# Side-chain preferences of a minibinder against a Nocardiopsis NTP pyrophosphatase

The target is an NTP pyrophosphatase (non-canonical NTP hydrolase) from Nocardiopsis, or possibly one domain of it.

Target sequence: MDVDRLTAEVEHVSRAYAARFGIERDADWFVLKLHEEMGELTQAFLALDGRGRAKGLDDRERSARFRAELADVFCHVLLLADHHGVDLTAEVRAKWLDRWGASQGSQRSAQGLSEGSVDGVQ

Starting binder sequence: GEKELEIKHLIQKIQLSIKIIKINIDNTKDVIRSAKRKANGDDDDDDDDDLDDLSGVKFTKSDLSLLAFNIGTIAVVSRMLPRFPKKLYIVLNQ

Co-folded model of the target and the binder:
Amino acid sequence: MDVDRLTAEVEHVSRAYAARFGIERDADWFVLKLHEEMGELTQAFLALDGRGRAKGLDDRERSARFRAELADVFCHVLLLADHHGVDLTAEVRAKWLDRWGASQGSQRSAQGLSEGSVDGVQ
Amino acid sequence: GEKELEIKHLIQKIQLSIKIIKINIDNTKDVIRSAKRKANGDDDDDDDDDLDDLSGVKFTKSDLSLLAFNIGTIAVVSRMLPRFPKKLYIVLNQ
């Protein structure tokens, strides 16, 4: 699933949730939610790393929490970008992929890092 | 009506901001507790009273980066929080 399709699916879920619970997803909300999810990711990281509270979870459960919170952060990056009309693929290409490709002198290396549908949008 | 819905949304933002601040305070406490355990060995100490005494505690670069991130998040969210109370006052007085 490419980034644009994933963003559309995540937006659909987020919109339905907001409607159900009477949440206004204004510009401040998207930024604040990203901060909340980063805080929860940090909490899960500290637990995974052994610096958190050590009660009630085994290693498998801590890993599952960390992976889930990482996914939550990613979804909220997609939502924030969508709200502001940011083309993340284009921004990543300009800042990371074209810069790395130009410095390496190889277009094959940049294409080899791409997921199966990345250039289908570009 | 419209005024009541606007007040509800302002309250929701304040509640979300407070939740973010609490999460980052808790994460800060966890970093400090971990650093104190390392300084004191395998001492079985869960008490928050120890957070006032940092004698002999050494923070790693990773610890300091996490503390800076947590403090930075609190600062950003806190700047938004005073704006929320002023807007609520305006709504209530119209």

All structures and outcomes described here are predicted by a model, and none has been measured.

## The two binder helices

Round 1 makes the mutation S34A in the binder's first helix, and the predicted interaction is essentially unchanged. The side chain loses its hydroxyl, but the model cannot place either version reliably on the target, so there are no contacts to compare. The starting design remains the incumbent, the best design so far and the basis for the next round.

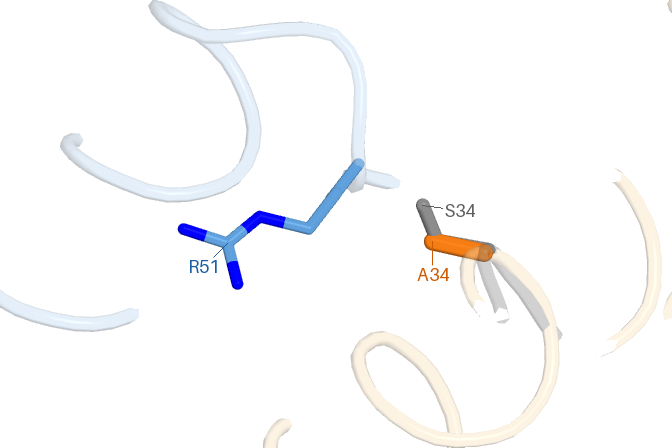
Binder mutation S34A near target R51, with the old side chain in gray, the new one in orange and the target in blue. The close-ups each come from a single predicted structure, whose polar contacts are dashed; only those that persist from model to model count as bonds in the text.

Round 2 tries L16V+I23M, also in the first helix, and the modelled interaction gets weaker. Both positions stay hydrophobic, with a shorter side chain at 16 and a more flexible one at 23. The binder's placement is still uncertain, leaving the loss unexplained.

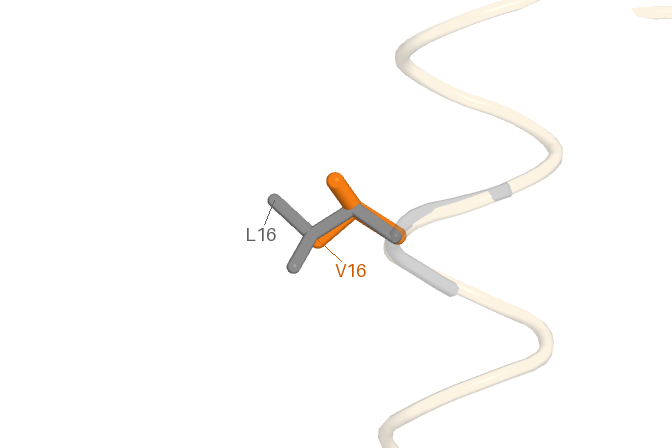
Binder mutation L16V, with the old binder superimposed on the new pose and no target residue near enough to draw.

In round 3, L16E+M80E is computed to be unfavorable. Each helix trades a hydrophobic residue for a carboxylate, which is costly to bury, but without a dependable pose neither mutation can be tied to a particular contact.

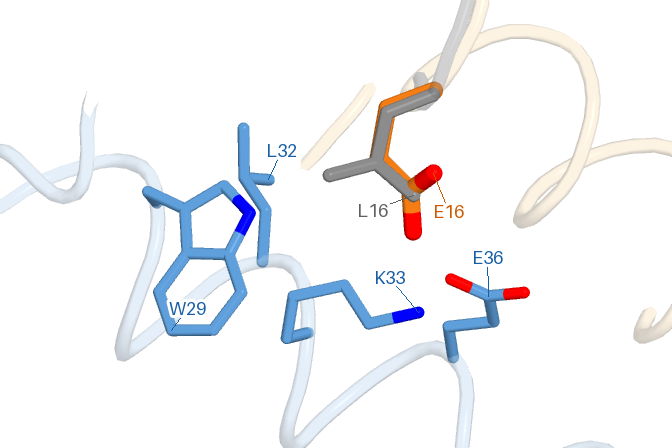
Binder mutation L16E with target W29, L32, K33 and E36.

Round 4 introduces P85L in the second helix, for a large predicted gain. The binder now adopts a well-defined pose, although L85 itself makes no consistent contact with the target. Proline lacks a backbone amide hydrogen and disrupts helices, so leucine may act indirectly, by steadying this helix and its neighboring side chains. The P85L design becomes the incumbent.

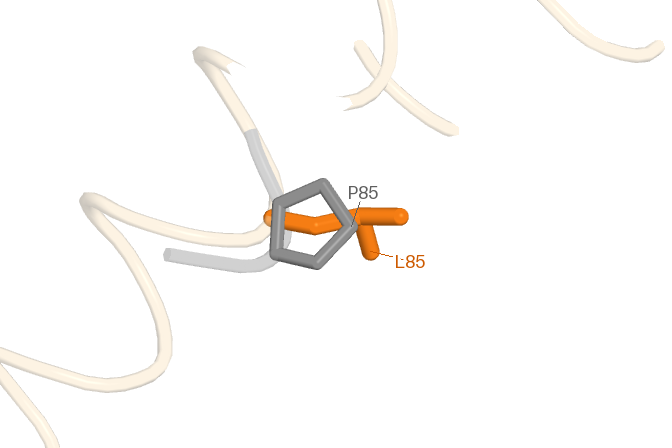
Binder mutation P85L, with no target residue in drawing range.

With S17N+F84L in round 5, the design is much less likely to bind, by the model. Binder position 17 only grazes target L32 in either form. Binder F84 rests against target D28 and L32, whereas the smaller leucine keeps no stable contact. Binder K13, L66 and V77 also lose their packing against target D28, F45 and L32, respectively. The missing ring is a plausible cause, though the pairing prevents a firm assignment.

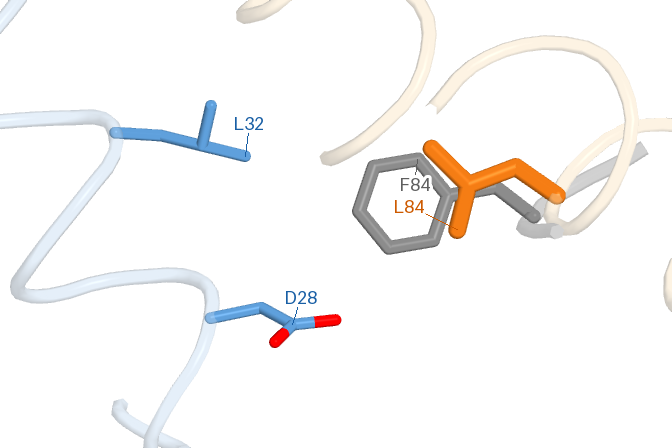
Binder mutation F84L with target D28 and L32.

## The target's arginine loop and the binder's connecting loop

Round 6 tests D30G, which is expected to hurt. Binder D30 lies against target G52, in a loop that also carries R51 and R53, while glycine merely brushes R51. Removing the side chain probably costs that packing, and glycine's flexibility may also loosen the first helix.

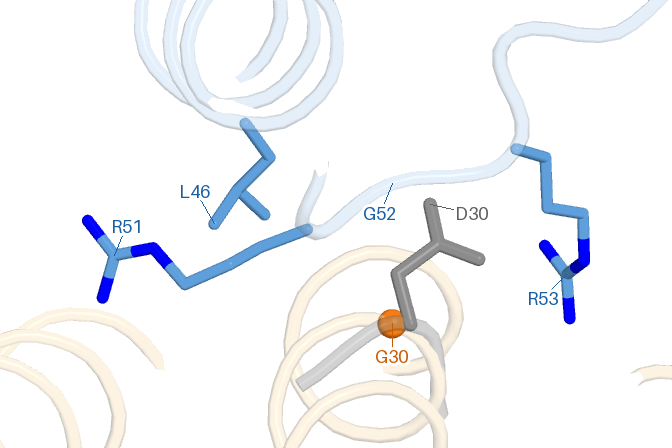
Binder mutation D30G with target L46, R51, G52 and R53.

D49V, in round 7, leaves the prediction about where it was. This position lies in the acidic loop between the binder's helices, and neither aspartate nor valine engages the target steadily. The mutation is not retained.

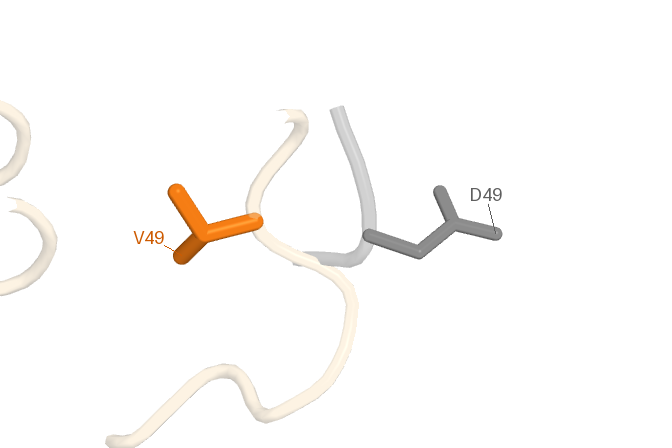
Binder mutation D49V, with the old binder overlaid on the new pose and no target residue close enough to show.

## The target helix around L32 and H35

Round 8 combines T73S+P82L, and the modelled interaction gets much stronger. Where binder T73 simply sits against target H35, serine forms a hydrogen bond with it. Binder V76 and V77 gain packing against the same histidine, and binder K13 reaches target L32. Position 82 has no lasting target contact before or after. Dropping threonine's methyl group may allow a closer fit, and replacing another proline may regularize the helix, but the two contributions cannot be separated. Both mutations join P85L in the incumbent.

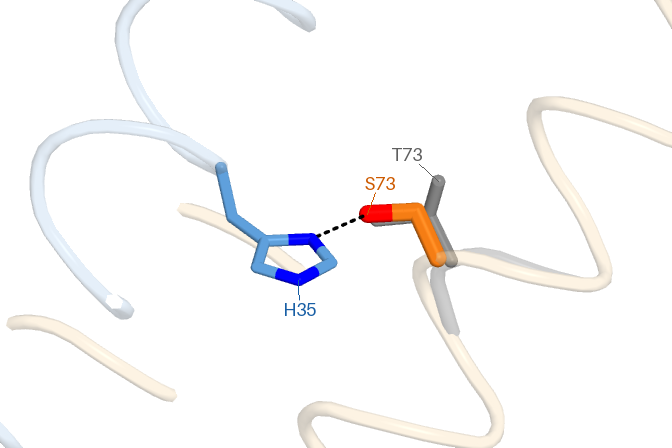
Binder mutation T73S beside target H35.

In round 9, S17Y brings a large predicted loss. Tyrosine presses against target L32, which serine scarcely reaches, and binder D47 gains a salt bridge to target R53. However, binder Q12 loses its hydrogen bond to the backbone of target F21, and binder K13 loses its salt bridge to target E24 and its packing against D28. The bulky ring appears to gain its own contact by displacing its neighbors.

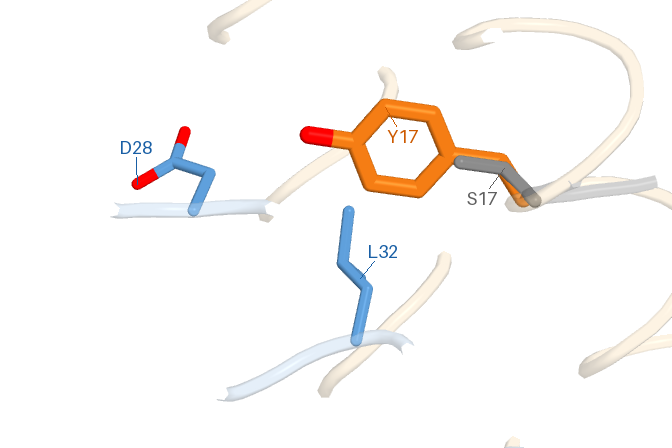
Binder mutation S17Y with target D28 and L32.

Round 10 pairs K13H+D30G and is computed to be strongly unfavorable. Binder K13 forms salt bridges with target E24 and D26 while lying along D28 and L32. Histidine, shorter and mostly neutral, offers only a hydrogen bond to D26. Binder position 30 again gives up target G52 for a glancing contact with R51. Hydrogen bonds from binder Q12, S62 and S73 to target F21, R51 and H35, respectively, also disappear. D30G alone costs less in round 6, suggesting that K13H adds to the damage, although the incumbent has since changed.

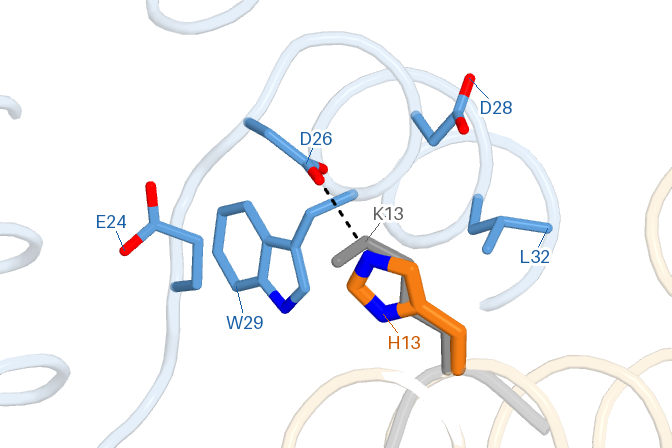
Binder mutation K13H with target E24, D26, D28, W29 and L32.

Round 11 returns to the binder's loop with D49E, which is computed to be roughly neutral. Glutamate keeps the charge and, like aspartate, has no regular partner on the target. A hydrogen bond appears between binder R37 and the backbone of target G50 without evident benefit, and the incumbent stands.

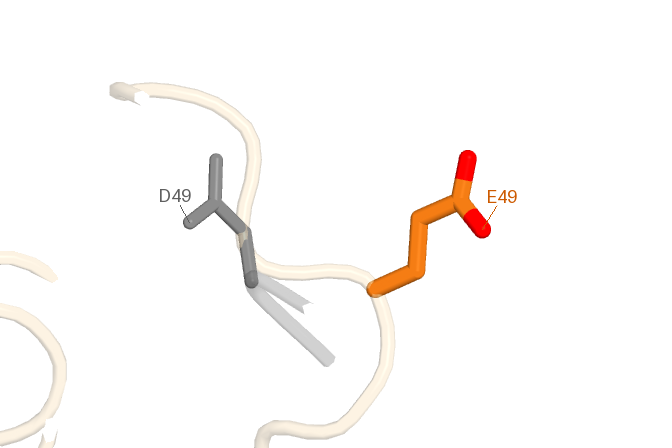
Binder mutation D49E, with no target residue near enough to appear.

Round 12 makes L16Y, and the modelled interaction gets much weaker. Binder L16 nestles among target L32, K33 and E36, whereas tyrosine lies against W29 instead. The hydrogen bonds made by binder Q12, S62 and S73 are lost as well. Leucine seems to have the right size and shape for this patch, where even the charged residues offer aliphatic surface. The losses with valine and glutamate agree, though those come from paired mutations without a reliable pose.

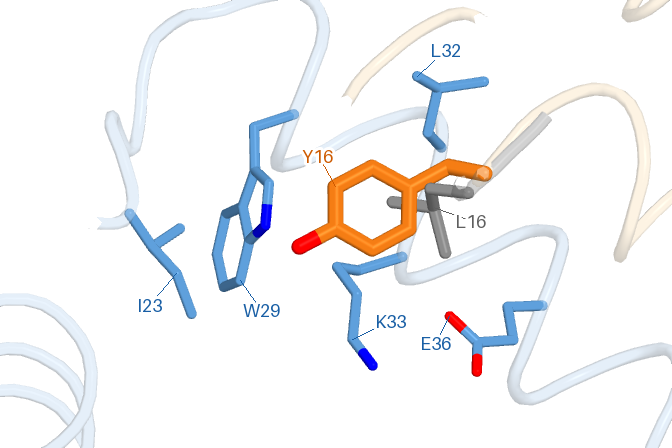
Binder mutation L16Y with target I23, W29, L32, K33 and E36.

## Charged positions around the interface

In round 13, T60R+D63E makes the design less likely to bind, by the model. Binder D63 forms a salt bridge with target R51, but glutamate only skims that arginine despite carrying the same charge. In the binder's loop, T60 has a faint contact with R51 that R60 does not sustain. Binder S62 also loses its hydrogen bond to R51, and binder M80 comes away from target V31. The longer acid may fit poorly, or the added arginine may repel R51; this round cannot distinguish the two.

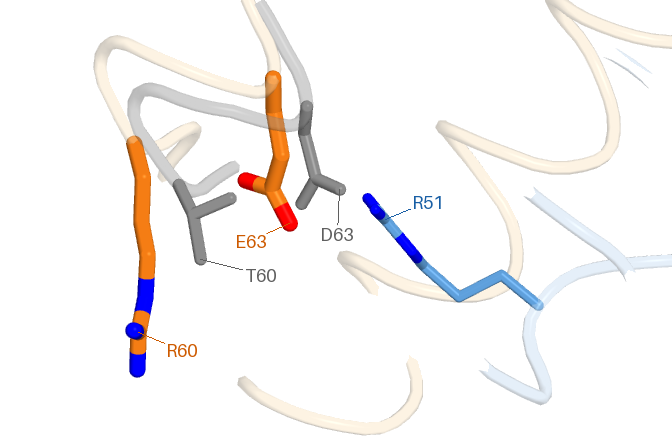
Binder mutations T60R+D63E with target R51.

Round 14 reverses a charge with E6K, to little predicted effect. Neither side chain holds a contact with the target from this early turn of the first helix, which probably accounts for the indifference. The incumbent keeps E6.

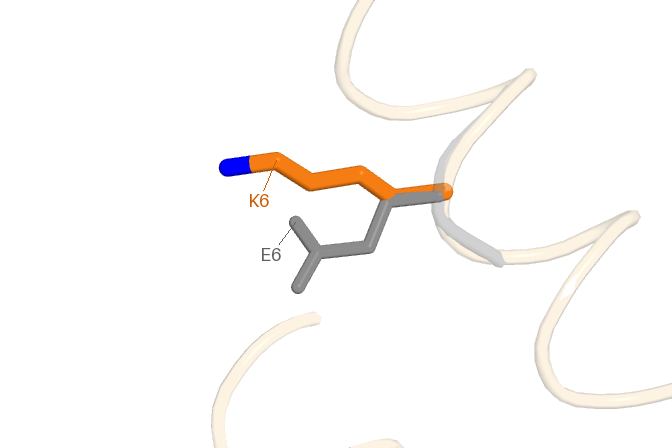
Binder mutation E6K, with no target residue within drawing distance.

S34A+F84D, in round 15, is expected to hurt considerably. Binder position 34 leans on target R51 whether it is serine or alanine. At binder position 84, the ring covering target D28 and L32 gives way to a carboxylate close to the similarly charged D28. Binder K13 also loses its salt bridge to target E24 and its packing against D28 and L32. Repulsion and lost packing at 84 are the likelier explanation, in keeping with round 5, but F84D is not tested alone.

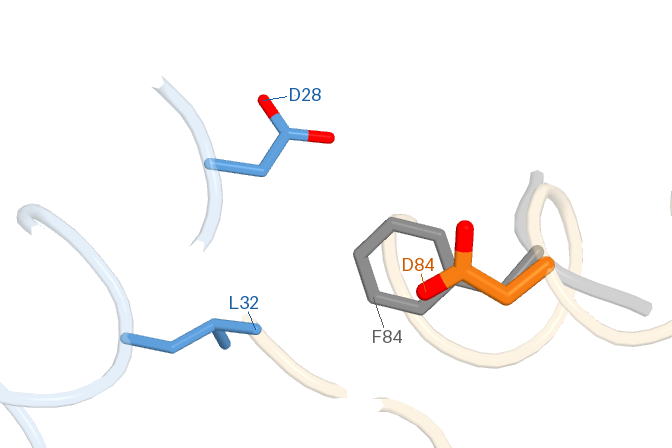
Binder mutation F84D with target D28 and L32.

Round 16 substitutes K19I, and a large predicted loss follows. Binder K19 runs alongside target E36 and forms salt bridges with both E36 and E40. Isoleucine makes only marginal contact with E36, and binder Q12 again loses its hydrogen bond to target F21. This acidic patch appears to need the reach and positive charge that lysine provides.

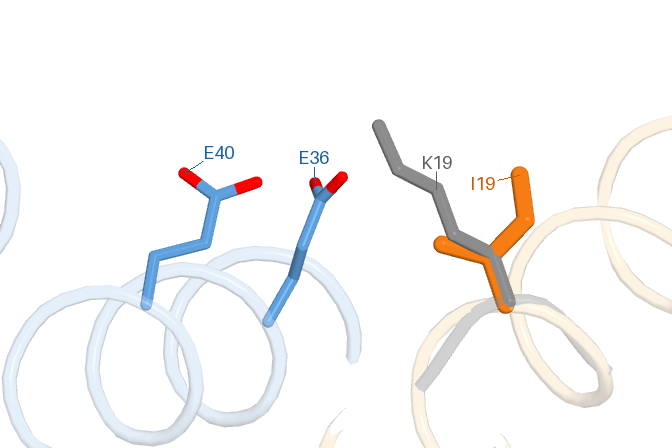
Binder mutation K19I with target E36 and E40.

## The interface as a whole

The best design overall is the one from round 8, which carries T73S+P82L+P85L. Its interface is predicted with confidence, and its modelled interaction is much stronger than that of the starting design.

Final binder sequence: GEKELEIKHLIQKIQLSIKIIKINIDNTKDVIRSAKRKANGDDDDDDDDDLDDLSGVKFTKSDLSLLAFNIGSIAVVSRMLLRFLKKLYIVLNQ

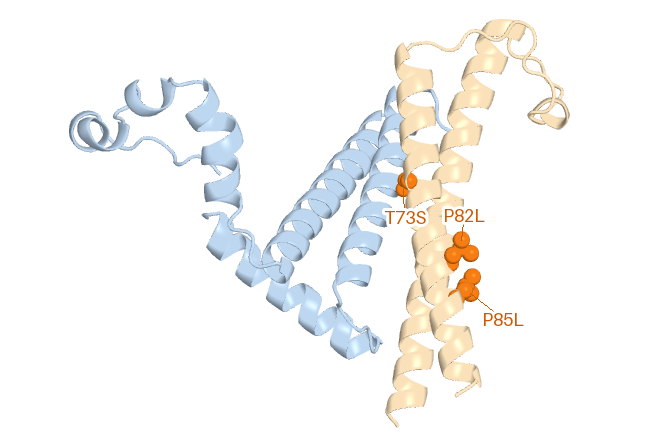
The final complex, with the target in pale blue, the binder in pale orange and the side chains that differ from the start as orange spheres.

The predictions favor a binder that lays two helices along the target helix bearing L32, H35 and E36. Binder L16, I20, V76, V77, M80 and F84 form the hydrophobic center, with the best support for leucine at 16 and, less directly, phenylalanine at 84. Binder I23, N27, V31 and F69 extend the contact along the target from M38 to L46. A small residue suits binder position 17, and serine at 73 can hydrogen-bond to target H35. Leucine is preferred to proline at binder position 85, and possibly at 82.

Around this center, the predictions favor complementary charges: binder K13 against target E24 and D26, binder K19 against target E36 and E40, and binder D63, supported by S62, against target R51. Binder R83 pairs with target D28, although that position is untested. The hydrogen bond from binder Q12 to the backbone of target F21 also seems worth preserving, since it vanishes in several large predicted losses.

The predictions argue against tyrosine at binder positions 16 and 17, isoleucine at 19 and glycine at 30. Paired mutations further caution against histidine at 13, a smaller or acidic residue at 84, and arginine at 60 together with glutamate at 63. Binder positions 6 and 49 tolerate the substitutions tried, with no predicted gain.